The target is Csx3, a CRISPR-associated protein from Prosthecochloris marina, and the binder is a nanobody.

Target sequence: MEVYKIDLENNNILQLCMGDVPAQNDVLVQTVEKKLDELIAAKKIYGGEIIKINGPATLPIAFVLAHKLNHLYEAVAMYDPKLSKYVIVITHGPKYRVGDLVD

Starting nanobody: DVQLVESGGGLVQAGGSLGLSCAASGTISSINQMGWYRQAPGKQREMVATSAEGWRPFYADSAKGRFTISRDNAKNTVYLQMNSLKPEDTAVYYCNYVSIDLFDGYDVYWGQGTQVTVSS

Backbone model:
Amino acid sequence: MEVYKIDLENNNILQLCMGDVPAQNDVLVQTVEKKLDELIAAKKIYGGEIIKINGPATLPIAFVLAHKLNHLYEAVAMYDPKLSKYVIVITHGPKYRVGDLVD
Amino acid sequence: DVQLVESGGGLVQAGGSLGLSCAASGTISSINQMGWYRQAPGKQREMVATSAEGWRPFYADSAKGRFTISRDNAKNTVYLQMNSLKPEDTAVYYCNYVSIDLFDGYDVYWGQGTQVTVSS
Repeated sequence: MEVYKIDLENNNILQLCMGDVPAQNDVLVQTVEKKLDELIAAKKIYGGEIIKINGPATLPIAFVLAHKLNHLYEAVAMYDPKLSKYVIVITHGPKYRVGDLVD
Repeated sequence: DVQLVESGGGLVQAGGSLGLSCAASGTISSINQMGWYRQAPGKQREMVATSAEGWRPFYADSAKGRFTISRDNAKNTVYLQMNSLKPEDTAVYYCNYVSIDLFDGYDVYWGQGTQVTVSS
């Protein structure tokens, strides 16, 4: 019984889905923050070149994701279902520019 | 309100395959997630796989490599192809539908379930 689910694949793909318990954004953002803090404390999220985020989110959830991940990865990308590609939304280095599409 | 109709359950021998389908009707949201959950006797209901329209699917560990979720968005229908079935996959399989609002939360609707029985 969860309001939101987050799995991490290979330290570089964050898989998201809505859970089986309905919730408003106040509970959703607390849940996302807690789950990300747990993954970071367990050293499952430890940074790297890029993190790719797949799955549905509300706008408030997206802000929590950005806040928690921004400083850990050189780039953060979010999946665009119409483009069928990840869009770079945050970057700190020369490898990627905001708006780049990656697989 | 959303109504869900599941089909495809039945009895199958271990190692076999079975396909489930679930059609949604009623007030269909522009952003939605459909998924499959299962509940074995005496156990908590657990997620098997979910598919938000256009996003790549989310799978539980027990489903990875054996089960495939897919959608026909024109028919508002979700499918679960189950391969290499094991007796521990025996459960009632429930379809759900999640209507998603980018600024709000979400609502969840459930089907009646379909029995899957895997004999050894």

The site on Csx3 spans a strand surface around K5, D7 and Q15 to M18, a loop from G19 to Q24, and a stretch from N54 to L59, with Y79 and P81 nearby. Residues are numbered sequentially along each chain, not by an antibody scheme.

Every structure and binding outcome here comes from computational prediction, not measurement. Mutations are always in the nanobody, and each design is compared with the working design, the best so far.

## Design 1

What happens with Q33M in CDR1 and R56P in CDR2?

Prediction: The design ranks far worse, and no reliable pose emerges. Q33 normally hydrogen-bonds to the backbone of target M18, which methionine's side chain is ill suited to do. R56 lies against target N54 and Y79 and bonds to N54 through its backbone, which proline may distort. Either change could be responsible.

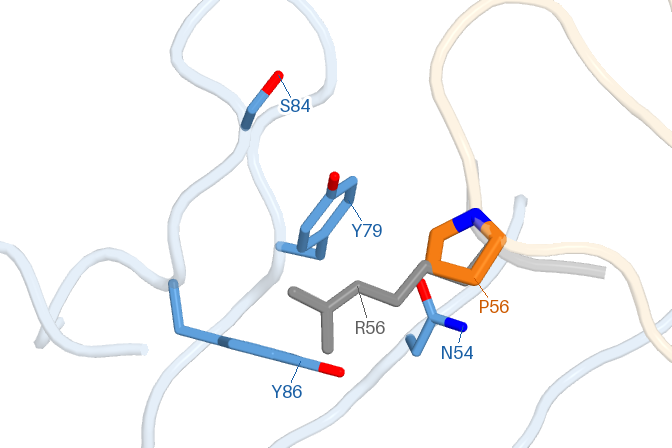
R56P near target N54 and Y79, with the old side chain gray, the new one orange and target residues blue. Each close-up shows one of several predicted models, with close polar atoms joined by dashes; the discussion ignores those that don't recur across predictions.

## Design 2

How do W55F and F58N, both in CDR2, fare?

Prediction: Much weaker binding is expected, with no dependable placement. W55 covers target N54, G55, P56, Y79 and P81, while F58 spreads over target K5, D7 and Q15 to C17. Phenylalanine keeps position 55 aromatic, but a small, polar asparagine probably cannot replace the broad ring at 58.

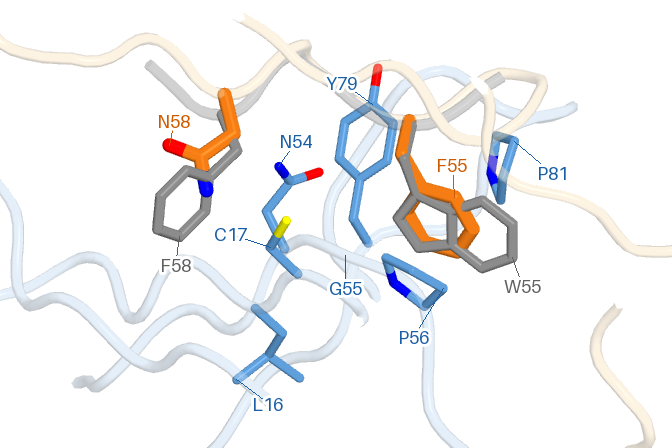
W55F and F58N with target L16, C17, N54, P56 and Y79.

## Design 3

What if W55F is paired with I31F in CDR1?

Prediction: This ranks better and becomes the working design. F31 reaches target P56, where isoleucine made no lasting contact, and aromatic rings pack well on proline. F55 loses tryptophan's hydrogen bond to the target G55 backbone but covers the same residues. Binder Y106 also gains a bond to the target G19 backbone. Neither mutation can be credited alone, but W55F is evidently tolerated here, pointing suspicion at F58N in design 2.

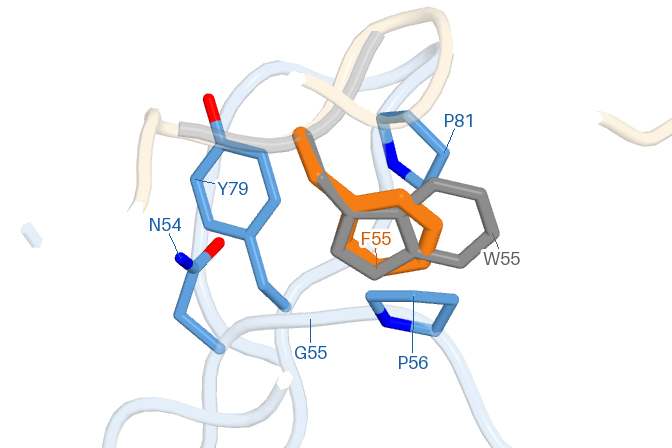
W55F against target N54, G55, P56, Y79 and P81.

## Design 4

What do L102W and D104E do in CDR3?

Prediction: Binding is modelled as weaker. W102 keeps the backbone hydrogen bond to target L59 but rests on A57 and T58 instead of on L59 itself. E104 keeps its backbone bond to target Q24 and loses the side-chain one, perhaps because it is longer.

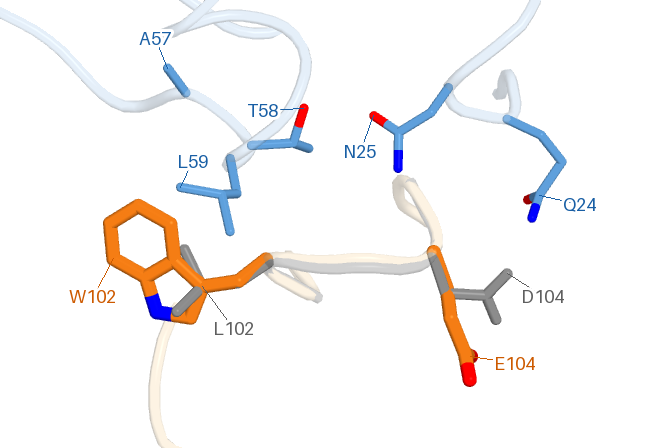
L102W and D104E beside target Q24, A57, T58 and L59.

## Design 5

How does L102W fare with V108P, also in CDR3?

Prediction: The pair ranks worse. W102 lies against target A57, still bonded to the L59 backbone. P108 retains valine's contact with target P22 but not D20. Binder F31 also leaves target P56, and binder Y106 leaves P22, suggesting a more general loosening.

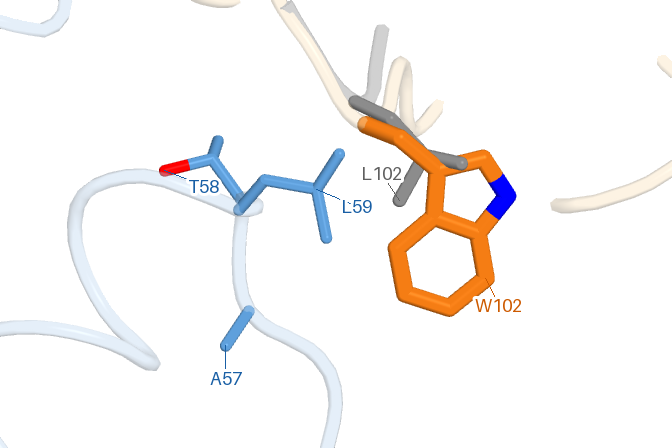
L102W near target A57, T58 and L59.

## Design 6

What about L102W with V98I in CDR3?

Prediction: The ranking is essentially unchanged, so the working design stays. I98 meets target M18 as valine did, W102 again sits on A57 and T58, and framework M47 picks up target C17. The larger side chains seem to bring no net benefit here.

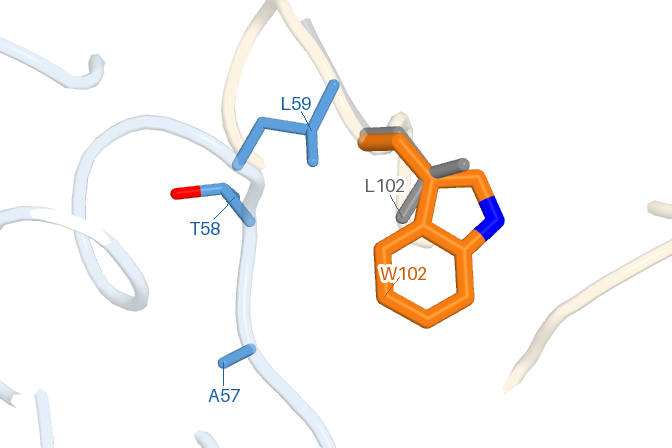
L102W alongside target A57, T58 and L59.

## Design 7

What follows from Q33W, F58Y and the CDR3 mutations G105R and Y106F?

Prediction: The design ranks far worse, and the pose shifts. W33 abandons target M18 for G55 and P56. Y58 hydrogen-bonds to target D7 but loses K5 and L16, while R105 only grazes the surface. F106 lacks the hydroxyl suited to bonding with the target backbone at V3, G19 and V21, and moves toward A57, T58 and I61. Framework Y37 and R45 both let go of target D20. The new contacts apparently cannot replace the lost anchors.

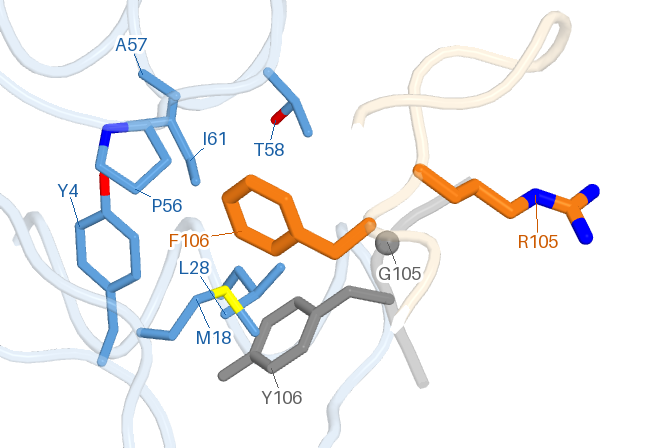
Y106F and G105R with target Y4, M18, L28, T58 and I61.

## Design 8

How do R56P and F58N behave together?

Prediction: They rank far worse, leaving the pose uncertain. The pair alters the CDR2 residues that grip target N54, Y79 and the strand surface. Each has appeared in an earlier large drop, so their effects cannot be separated.

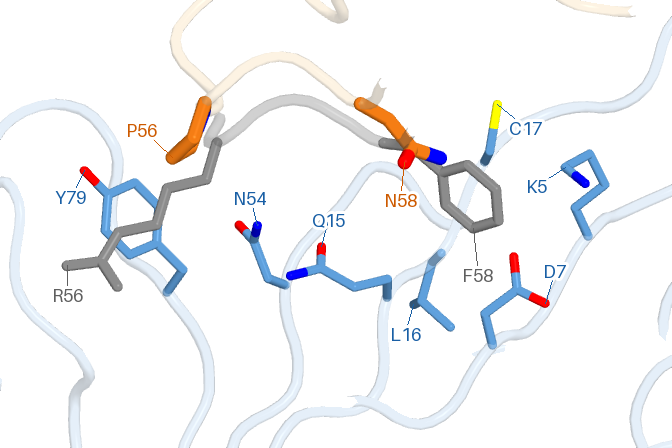
F58N and R56P near target K5, D7, C17, N54 and Y79.

## Design 9

What comes of F31I, Q33M, F58N and, in CDR3, S99A?

Prediction: Binding is predicted to be much weaker, without a trustworthy pose. S99 had no consistent contact to lose. The others remove the ring on target P56, the amide bonding to M18 and the ring on the strands, which are likelier causes.

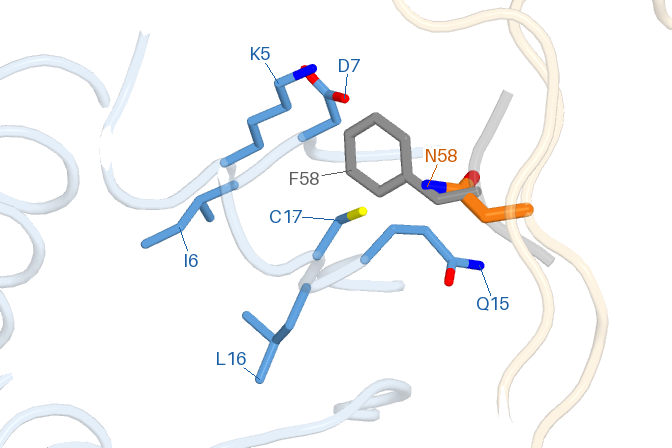
F58N beside target K5, D7, Q15, L16 and C17.

## Design 10

What is the effect of F103L, D104H, G105T and D107Y in CDR3?

Prediction: The design ranks about level and is not kept. L103 loses phenylalanine's contacts with target N25 and L59. H104 trades bonds to target Q24 for one to N25 and packing on T58, while T105 and Y107 hardly engage. Binder L102 loses its bond to target L59, but F31 gains target M18 and framework K64 gains E9. Gains and losses seem to cancel, suggesting an adaptable stretch.

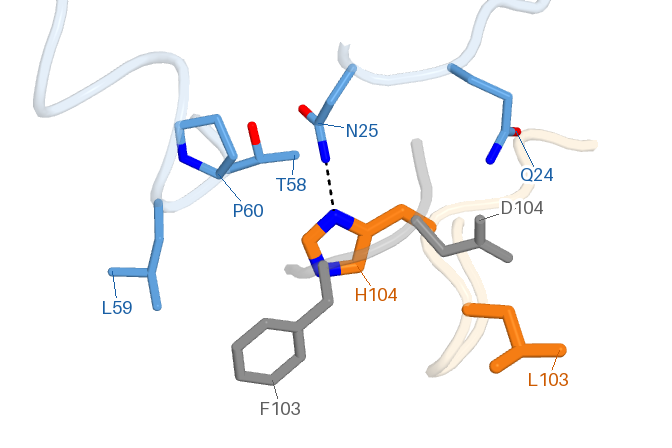
D104H and F103L near target Q24, N25, T58 and L59.

## Design 11

Where do F31I, F58N, D104S and V108Q lead?

Prediction: The ranking falls sharply, and no convincing pose forms. The rings on target P56 and the strands are gone, and the residues meeting Q24 and the D20–P22 loop change too. F58N is again a suspect, though not isolated.

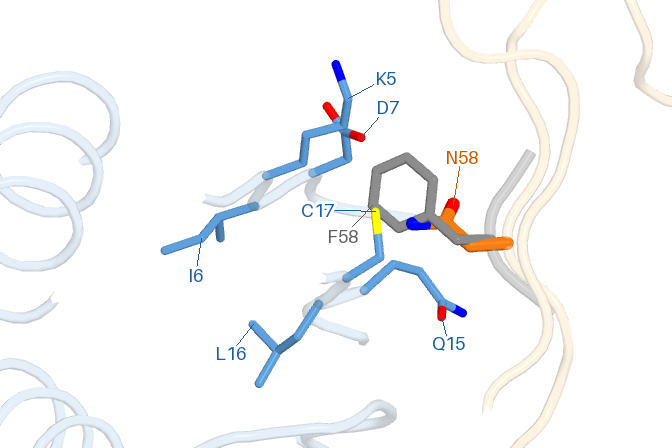
F58N by target K5, D7 and Q15 to C17.

## Design 12

What about just Q33M and F58N?

Prediction: This ranks far worse, with no settled pose. Even with F31 retained, the design appears unable to spare both the hydrogen bond to target M18 and the aromatic cover on neighbouring L16 and C17.

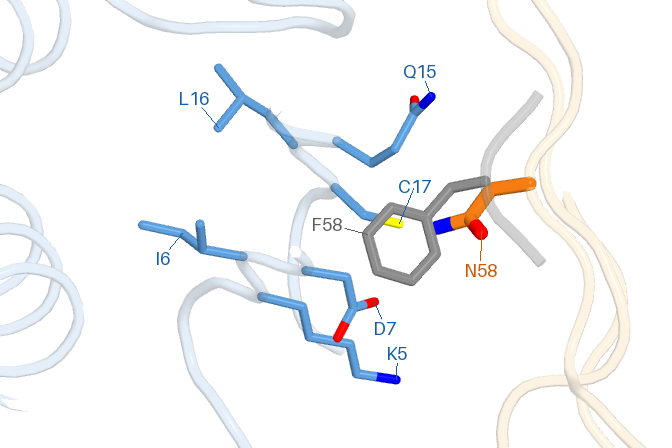
F58N with target K5, D7, L16 and C17.

## Design 13

How do F31H and F55I compare with the two phenylalanines?

Prediction: They rank far worse. The more polar H31 does not hold target P56. I55 keeps N54 and G55 but misses P56, Y79 and P81. Binder R56 leaves target N54 for a salt bridge with E9, which does not rescue the design. Large, flat, nonpolar rings appear to suit this proline-rich patch.

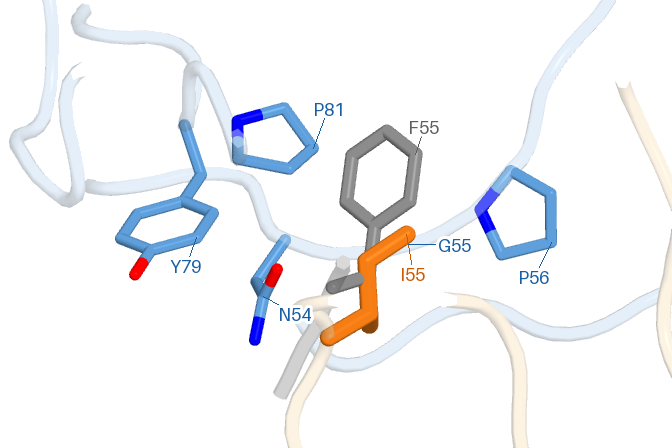
F55I near target N54, G55, P56, Y79 and P81.

## Design 14

What results from E53S in CDR2 with D104E, D107E and V108A?

Prediction: Expected binding barely changes, and the working design stands. Positions 53 and 107 are peripheral before and after. E104 loses the side-chain bond to target Q24, and the small A108 withdraws from D20 and P22. Framework gains may compensate, as Y37 bonds to the target D20 backbone and M47 reaches C17.

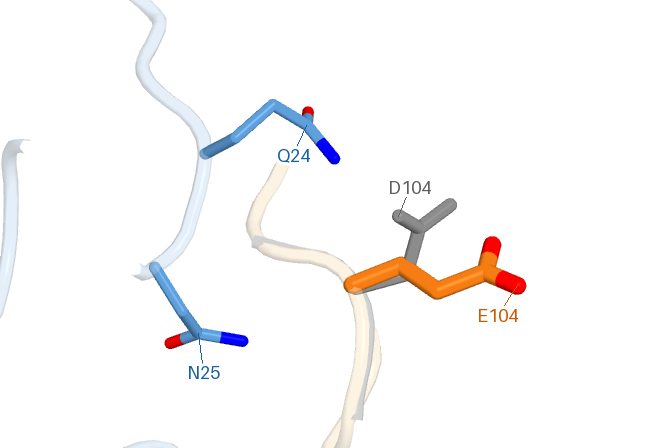
D104E beside target Q24 and N25.

## Design 15

What do Y106K and V108L bring to CDR3?

Prediction: Tighter binding is predicted, and this becomes the working design. K106 keeps tyrosine's hydrogen bonds to the target V3 and V21 backbone and its packing on M18, though it gives up G19, P22, A23 and L28. Lysine's amine suits backbone carbonyls, offering a donor that the F106 side chain lacked. L108 adds target V21 to D20 and P22, and framework M47 gains C17. Either mutation could drive the gain.

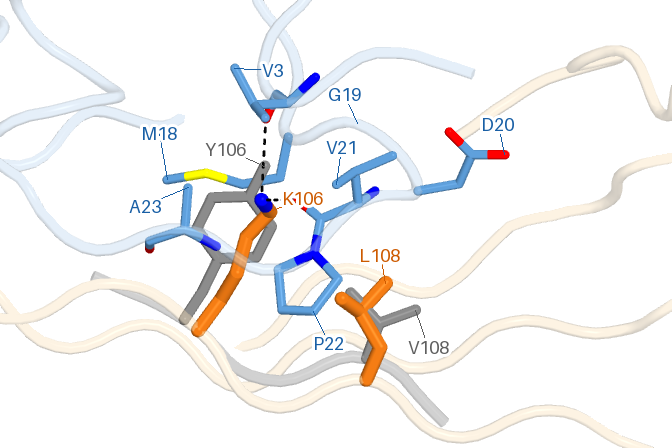
Y106K and V108L with target V3, M18, D20, V21 and P22.

## Design 16

What happens now with V98I, L102W, D104E and L108P?

Prediction: The design ranks better, and these mutations are kept. W102 leaves target L59 for a hydrophobic patch formed by V3, Y4, M18, V21, P22 and L28, and hydrogen-bonds to the G19 backbone. Binder Y106 once occupied much of this patch, so its replacement may explain why L102W, unhelpful in designs 4 to 6, now fits.

I98 stays on target M18, E104 bonds to Q24, and P108 keeps only D20. Binder I100 loses its packing, but F31 and F103 gain target M18, and K64 forms a salt bridge with target D7. The improvement belongs to the whole combination.

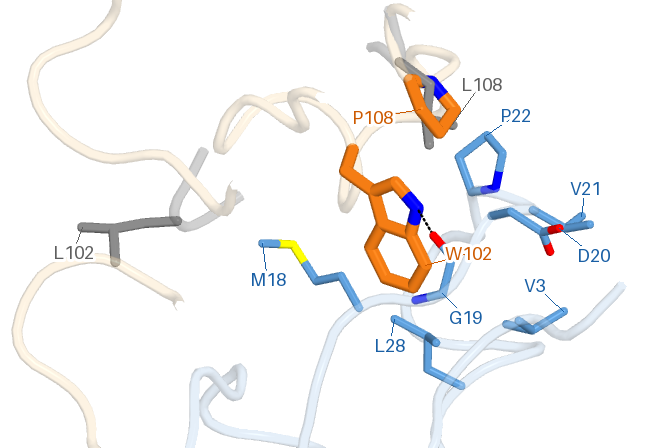
L102W and L108P, with the old binder laid onto the new pose, near target V3, M18, G19, V21, P22 and L28.

## What the target wants

Design 16 is the best overall, ranking far above the start with a confidently predicted interface. It carries I31F, W55F, V98I, L102W, D104E, Y106K and V108P.

Final nanobody: DVQLVESGGGLVQAGGSLGLSCAASGTISSFNQMGWYRQAPGKQREMVATSAEGFRPFYADSAKGRFTISRDNAKNTVYLQMNSLKPEDTAVYYCNYISIDWFEGKDPYWGQGTQVTVSS

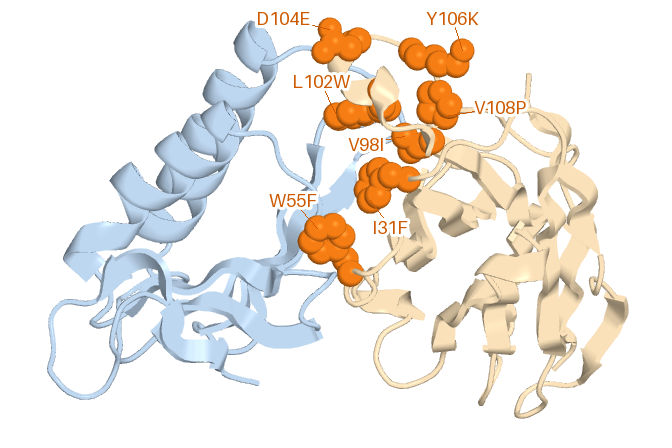
The final complex, with the target pale blue, the binder pale orange and side chains that differ from the start as orange spheres.

The predictions favor hydrophobic cover around target M18, supplied by binder F31, I98, W102 and F103, with Q33 bonding to its backbone. The patch by target V21, P22 and L28 suits an aromatic side chain that can donate a hydrogen bond: Y106 at first, then W102 once position 106 is lysine.

They also favor aromatic rings at binder positions 31 and 55 around target P56, and phenylalanine at 58 on the strands. At the edges, binder R56 holds target N54 and Y79, K64 pairs with acidic D7 and E9, and Y37 and W110 meet D20. Binder positions 53, 104 and 107 look more permissive.

The changes to avoid are F58N, R56P, replacing Q33 with methionine or tryptophan, and combining F31H with F55I. None was tested alone, but every design carrying them ranks far worse.